Interviewer: How does a small helical binder grip a site where exposed leucines lie among arginines and glutamates? It has to cover greasy surface while accommodating both kinds of charge. The site belongs to N-(5'-phosphoribosyl)anthranilate isomerase from Clostridia.

Target sequence: MQGTGYSAGEAVKPLTGPSFCREDGKNGSLRVKICGLSRVEDILYANEVCPDYVGFVFARSRRQVTAEQAAGLRRLLREEICPVGVFVNEKPEQIVRLLQSGVIEAAQLHGQETEDDIAFIQRESGKKVIKAVQVTDGRKLAEWKDSAADYLLFDGGCGEGRPFDWSLADEARAVGKPFFLAGGLNACNAAEAVRLFEPFALDVSSGVESAGRKDRIKIVDFMRAARLAEKEAMVLRESGRADKERNRCDE

Starting minibinder: STERARRRARMADEIMRQFIELYRAAGGEEFDEATEPEVNRLLERFAELLAEQRASRAREAAERRQQ

Structure prediction before any mutation:
Amino acid sequence: MQGTGYSAGEAVKPLTGPSFCREDGKNGSLRVKICGLSRVEDILYANEVCPDYVGFVFARSRRQVTAEQAAGLRRLLREEICPVGVFVNEKPEQIVRLLQSGVIEAAQLHGQETEDDIAFIQRESGKKVIKAVQVTDGRKLAEWKDSAADYLLFDGGCGEGRPFDWSLADEARAVGKPFFLAGGLNACNAAEAVRLFEPFALDVSSGVESAGRKDRIKIVDFMRAARLAEKEAMVLRESGRADKERNRCDE
Amino acid sequence: STERARRRARMADEIMRQFIELYRAAGGEEFDEATEPEVNRLLERFAELLAEQRASRAREAAERRQQ
Repeated sequence: MQGTGYSAGEAVKPLTGPSFCREDGKNGSLRVKICGLSRVEDILYANEVCPDYVGFVFARSRRQVTAEQAAGLRRLLREEICPVGVFVNEKPEQIVRLLQSGVIEAAQLHGQETEDDIAFIQRESGKKVIKAVQVTDGRKLAEWKDSAADYLLFDGGCGEGRPFDWSLADEARAVGKPFFLAGGLNACNAAEAVRLFEPFALDVSSGVESAGRKDRIKIVDFMRAARLAEKEAMVLRESGRADKERNRCDE
Repeated sequence: STERARRRARMADEIMRQFIELYRAAGGEEFDEATEPEVNRLLERFAELLAEQRASRAREAAERRQQ
């Protein structure tokens, strides 16, 4: 099917312009993670929009990568972008090896990992740990306040394609630990998610995919929505509240 | 120092644009290093530029910590 409505002057815009990539040392109040990268084009798309994080999934999934695959992809990733390894019940020693190799710079633990596992990984690698909390596990969110994890991640069931339960926004904010918000996010709901949760970061996966593959246009649209939501949130905080958390993999 | 870093960034951006154009010309399929030697060469050049950027930033960070 030819696009007969396509004007001759509408070349594909380069996405590496200043509107997406931030200057070194300048961070907004909101971070963005794009999870489930497994192909070279996924890295190219991420490089174009400069999210703060990308995710390599080492656990069994459609997007699973091996250590060797992730290392190859890592070489193509811009320095400004932090690669996060996503694990489900992986041996802590193996996670530390990946962190020490520089293939990943942070670990996301998405299974039944214990506080001892979190502390071990932090001590042995010196790197940040994200602990995923699934709403359906029967624990109240407040119980996670004292976790050793550097960040929490609230996940409402990514495999279901549904948003995280947004009636929990007040409870999520009350935990008092910086968190990633995941579960059913896309360009249409990103701004409302930011307003309700005030998260440290948004984490998107299937919401920027088409037919099980990362979709460049959806990634661009999500990043635009997230950056606009960030600007709106900063304006609303003009009463003197400063964004105290910065998205950093160590530099 | 700053001018060298800017030149490297511009080179990396230009190589990435070439990647995107080549990827689209191939119909959006995954690259096969064994069957597309020009793609592999471009990937290696891009990886080298990124490695130089990482090394430069690591040196600068180490110098700041020593001061």

Designer: The binder's first helix lies against target Leu44 and Glu48, and its second follows target Arg74 through Glu80. Every structure here is modelled, and every verdict on binding is a prediction from the modelled interface rather than a measurement.

Interviewer: Suppose the binder has arginine in place of Ala61. Does it become a poorer binder?

Designer: No, it is predicted to be about as good. The alanine has no steady contact, and the variant cannot be placed reliably. The start remains the running best.

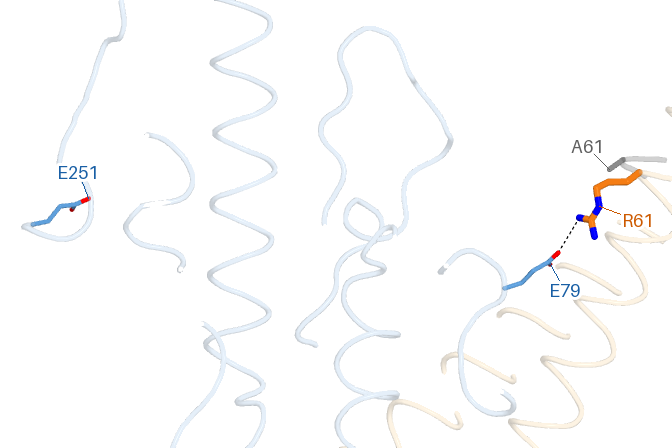
Arginine (orange) in place of binder Ala61 (gray), with target Glu79 and Glu251 (blue). Here and below, any dashes link polar atoms that lie close in one sampled model; only those that persist from model to model count as bonds in the text.

Interviewer: Does tyrosine in place of Arg54 mature affinity?

Designer: No, it erodes predicted affinity. The arginine hydrogen-bonds to the backbone of target Arg74 and Leu77 and rests against Glu79. The variant's pose is uncertain, but tyrosine probably cannot reproduce those bonds.

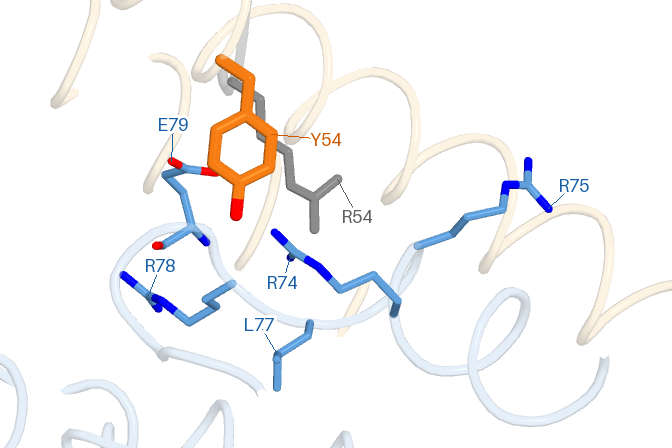
Tyrosine in place of binder Arg54, overlaid on the earlier pose beside target Arg74, Leu77 and Glu79.

Interviewer: Does tryptophan in place of Leu43 reduce the binder's hold?

Designer: Yes, the computed hold weakens. The leucine sits against target Leu76. No trustworthy pose emerges for tryptophan, whose double ring may be too bulky here.

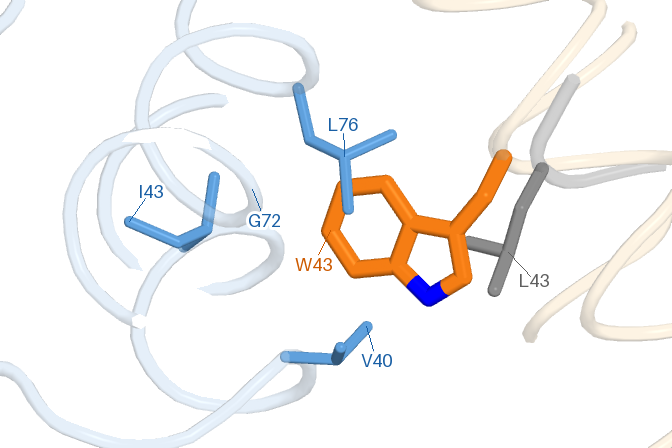
Tryptophan in place of binder Leu43, overlaid on the earlier pose beside target Val40 and Leu76.

Interviewer: Rate aspartate in place of Met16, together with glutamine in place of Ala47.

Designer: Most likely harmful, by prediction. The methionine lies against target Asn47 and Glu48, and the alanine against target Arg75. Charge repulsion or crowding is plausible, but with paired mutations and no dependable pose, neither takes the blame alone.

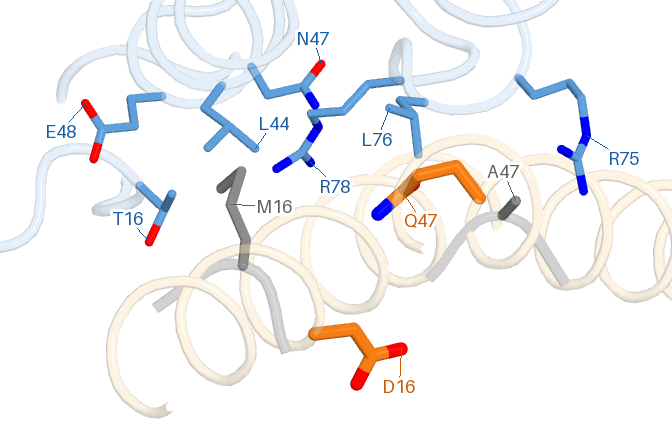
Aspartate and glutamine in place of binder Met16 and Ala47, overlaid on the earlier pose beside target Asn47, Glu48 and Arg75.

Interviewer: Any benefit from alanine in place of Pro37, plus arginine in place of Ala61?

Designer: Yes, a predicted benefit, and both enter the running best. The pose shifts, and binder Arg61 forms a salt bridge with target Glu79. Position 37 has no steady contact either way. Since the arginine alone changes little, removing proline may steady the second helix and let the bridge form.

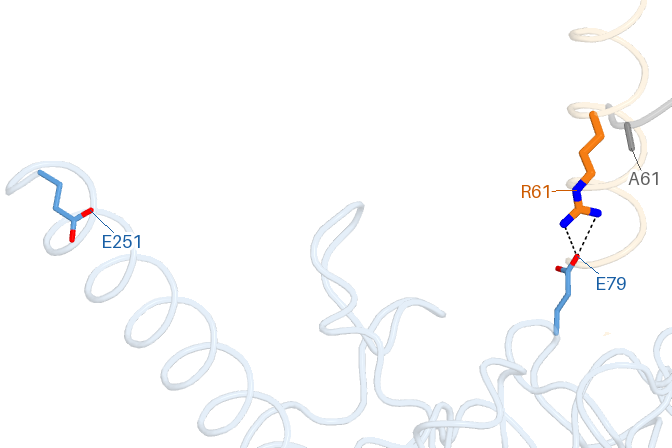
Arginine in place of binder Ala61, with target Glu79 and Glu251.

Interviewer: I need at least a match for the running best. Does tyrosine in place of Phe46 clear that bar?

Designer: Yes, it is predicted to surpass it, and it carries forward. The ring still meets target Leu76 and now hydrogen-bonds to target Asn47. The added hydroxyl seems to suit this polar rim of a hydrophobic patch.

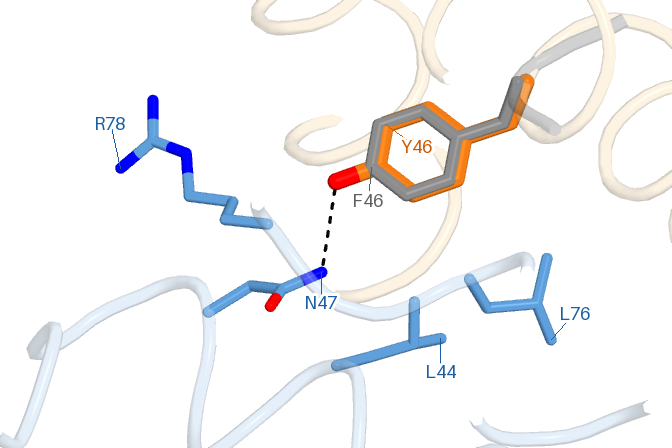
Tyrosine in place of binder Phe46, with target Asn47 and Leu76.

Interviewer: Suppose the next step puts proline in place of Arg24. Is the binder poorer?

Designer: Yes, poorer in the prediction. An unfavorable approach to target Arg216 disappears, but proline makes no lasting contact and the pose moves. Lacking a backbone amide hydrogen, it may disrupt the first helix.

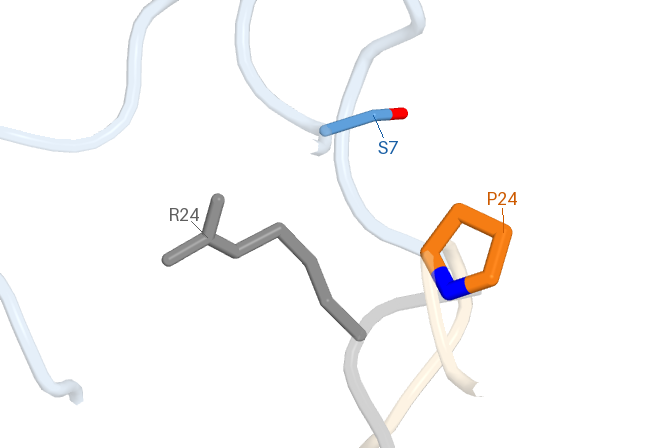
Proline in place of binder Arg24, with the old binder overlaid on the new pose near target Ser7.

Interviewer: Is glutamate in place of Arg61 an affinity-maturing mutation?

Designer: No, modelled affinity falls. The bridge to target Glu79 goes, as does the one between binder Asp13 and target Arg78. An acid is presumably unwelcome near this acidic loop.

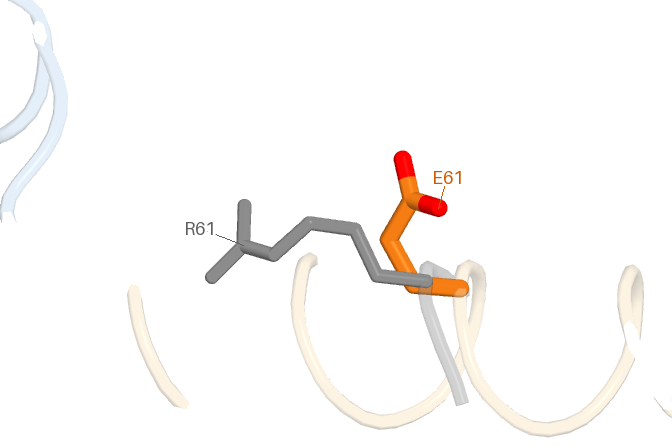
Glutamate in place of binder Arg61, with the old binder overlaid on the new pose.

Interviewer: Do phenylalanine in place of Tyr23 and threonine in place of Tyr46 loosen the hold?

Designer: Yes, the expected hold is far weaker, with no reliable pose. In the running best, binder Tyr23 touches target Glu41 and Leu44, while binder Tyr46 engages target Asn47 and Leu76. Threonine probably lacks the reach, though this step cannot separate the mutations.

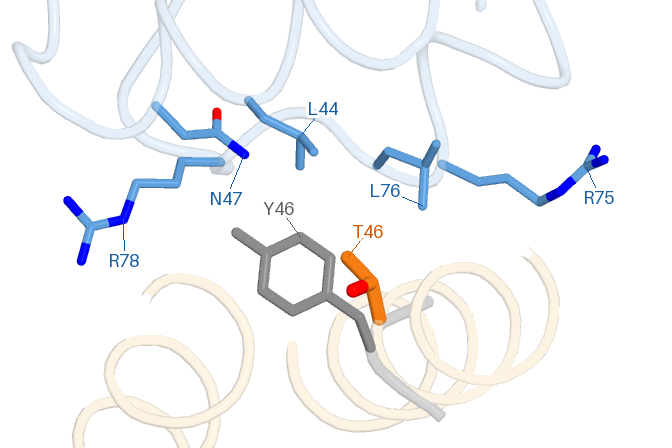
Threonine in place of binder Tyr46, overlaid on the earlier pose beside target Asn47 and Leu76.

Interviewer: Rate valine in place of Leu43, with asparagine in place of Arg57.

Designer: Most likely neutral, by prediction, so neither is kept. Valine retains target Leu76 but loses Val40. Asparagine trades salt bridges with target Glu79 and Glu80 for a hydrogen bond to Glu79. Binder Asp13 loses its bridge too, while binder Arg24 leaves the like charge of target Arg216, perhaps offsetting some losses.

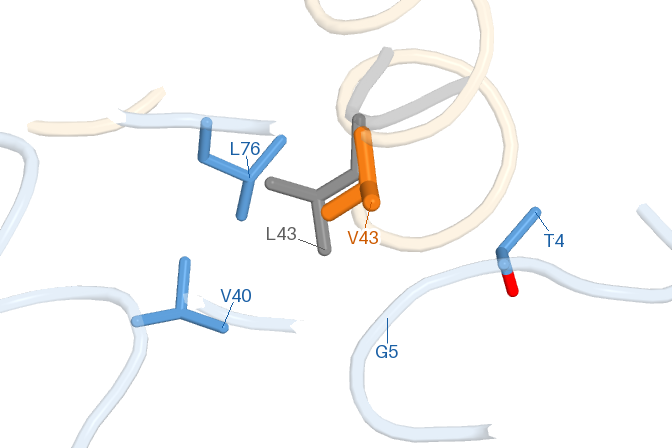
Valine in place of binder Leu43, with the old binder overlaid on the new pose near target Val40 and Leu76.

Interviewer: Any binding benefit from glycine in place of Ala47?

Designer: None, it is a predicted liability. Alanine's methyl rests on target Arg75, whereas glycine only grazes Arg75 and Leu76, and binder Asp13 loses its bridge. Glycine's flexibility may also loosen the helix.

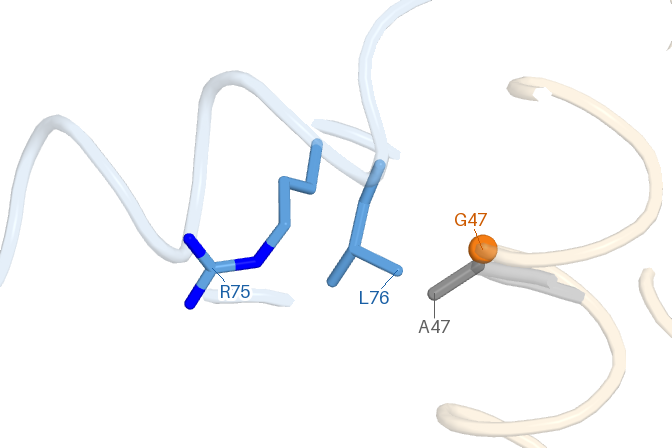
Glycine in place of binder Ala47, with target Arg75 and Leu76.

Interviewer: Does methionine in place of Ala47 at least match the running best?

Designer: No, it is computed to fall far short. Methionine reaches both target Arg75 and Leu76, but the binder shifts, separating its Asp13 from target Arg78 and its Met16 from target Asn47. The longer side chain probably props the surfaces apart.

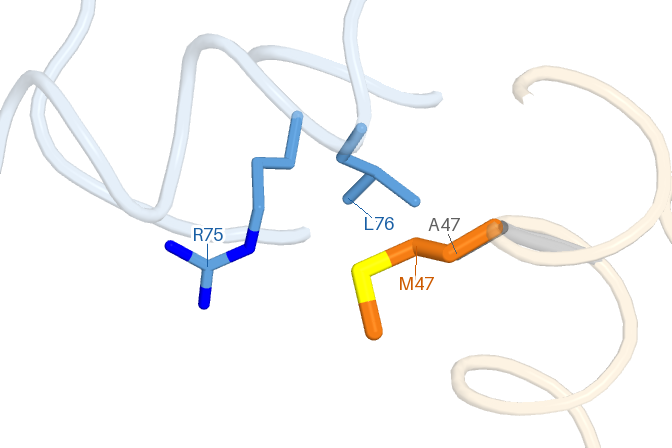
Methionine in place of binder Ala47, with the old binder overlaid on the new pose near target Arg75 and Leu76.

Interviewer: Suppose there is leucine in place of Phe19. Is that a poorer binder?

Designer: No, it is predicted to be a far better one, and becomes the running best. Both side chains lie against target Leu44, so the contacts don't explain the gain. Leucine may simply fit more comfortably than a rigid ring.

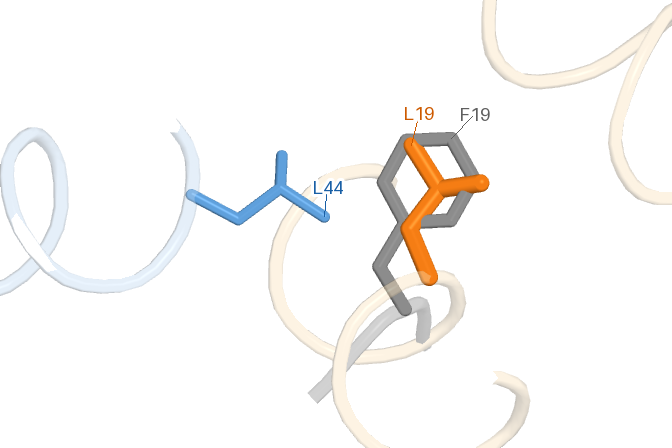
Leucine in place of binder Phe19, with target Leu44.

Interviewer: Does asparagine in place of Asp13 mature affinity?

Designer: No, predicted affinity stays flat, and aspartate remains. The bridge to target Arg78 vanishes, along with the bond from binder Arg54 to the backbone of target Arg74. That bridge therefore seems dispensable, and its loss alone is unlikely to explain the earlier setbacks.

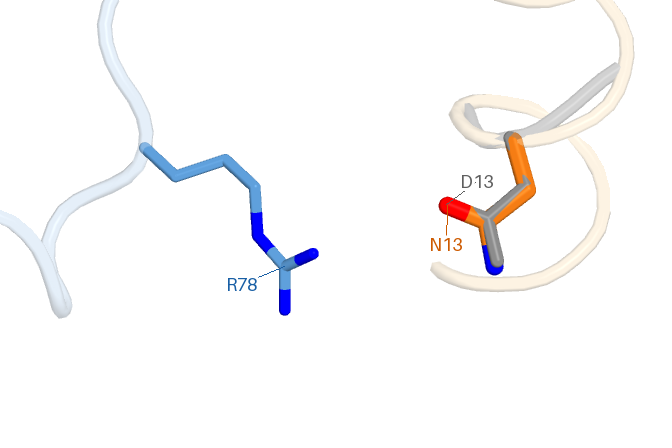
Asparagine in place of binder Asp13, with target Arg78.

Interviewer: Do alanine in place of Glu21 and lysine in place of Tyr46 reduce the hold?

Designer: Yes, the modelled hold drops sharply, and the pose becomes uncertain. The glutamate has no steady target partner, while the tyrosine now covers target Leu44 and bonds to Asn47. Losing the ring is the likelier cause, though it isn't isolated.

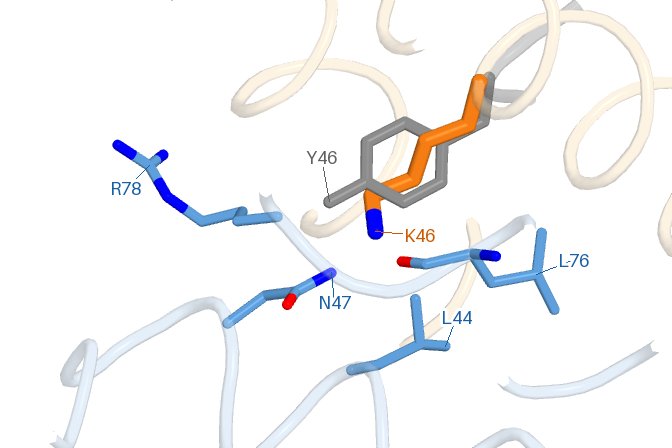
Lysine in place of binder Tyr46, overlaid on the earlier pose beside target Leu44, Asn47 and Arg78.

Interviewer: Rate aspartate in place of Met16, with asparagine in place of Gln53.

Designer: Probably harmful, the prediction says. Aspartate touches target Leu44 but gives up methionine's packing and puts negative charge beside target Glu48. Position 53 only brushes target Glu79 either way. Binder Leu43 also loses target Val40, and binder Arg54 its bond to target Arg74. Repulsion would fit both steps containing this aspartate, though neither tests it alone.

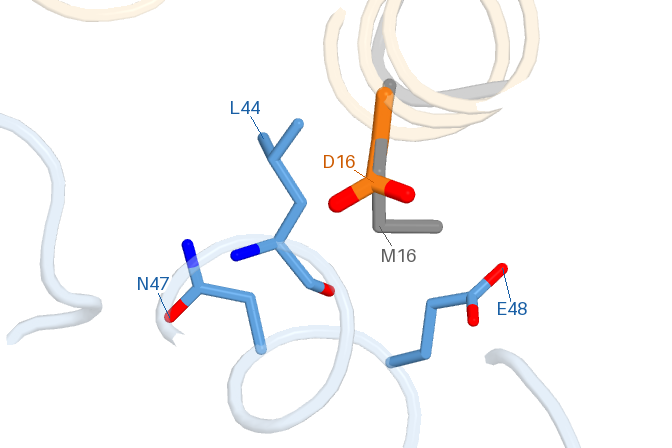
Aspartate in place of binder Met16, with the old binder overlaid on the new pose near target Leu44, Asn47 and Glu48.

Interviewer: Which design ranks highest overall?

Designer: The one carrying Leu19, Ala37, Tyr46 and Arg61. It is predicted to bind far better than the start, with a confidently modelled interface.

Its sequence: STERARRRARMADEIMRQLIELYRAAGGEEFDEATEAEVNRLLERYAELLAEQRASRARERAERRQQ

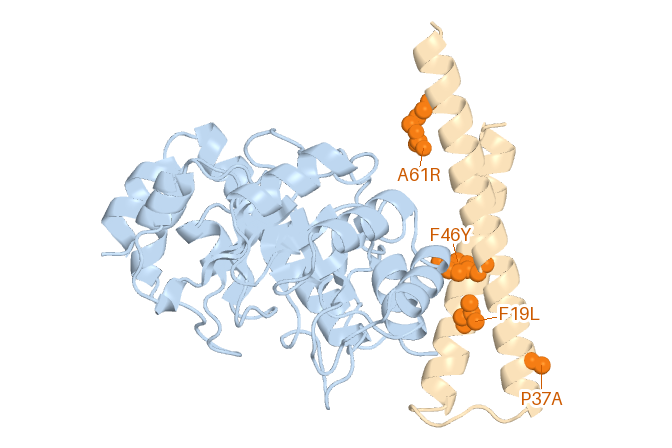
The final complex, with the target pale blue, the binder pale orange and side chains that differ from the start as orange spheres.

Interviewer: What does this target want from a binder?

Designer: The predictions favor a closely fitted hydrophobic center. On the binder's first helix, Leu19, Ile20 and Tyr23 cover target Leu44, with uncharged Met16 against target Glu48. On the second, Leu43 and Leu50 cover target Leu76, Tyr46 offers a ring and a hydrogen bond to target Asn47, and binder position 47 does best as alanine.

Along the target's loop, they favor binder Arg54 for backbone hydrogen bonds and binder Arg61 opposite target Glu79, while the bridges from binder Asp13 and Arg57 look negotiable. They disfavor extra bulk at binder positions 19, 43 and 47, glycine at 47, proline within the helices, acids facing the target's glutamates and, probably, losing the ring at 46.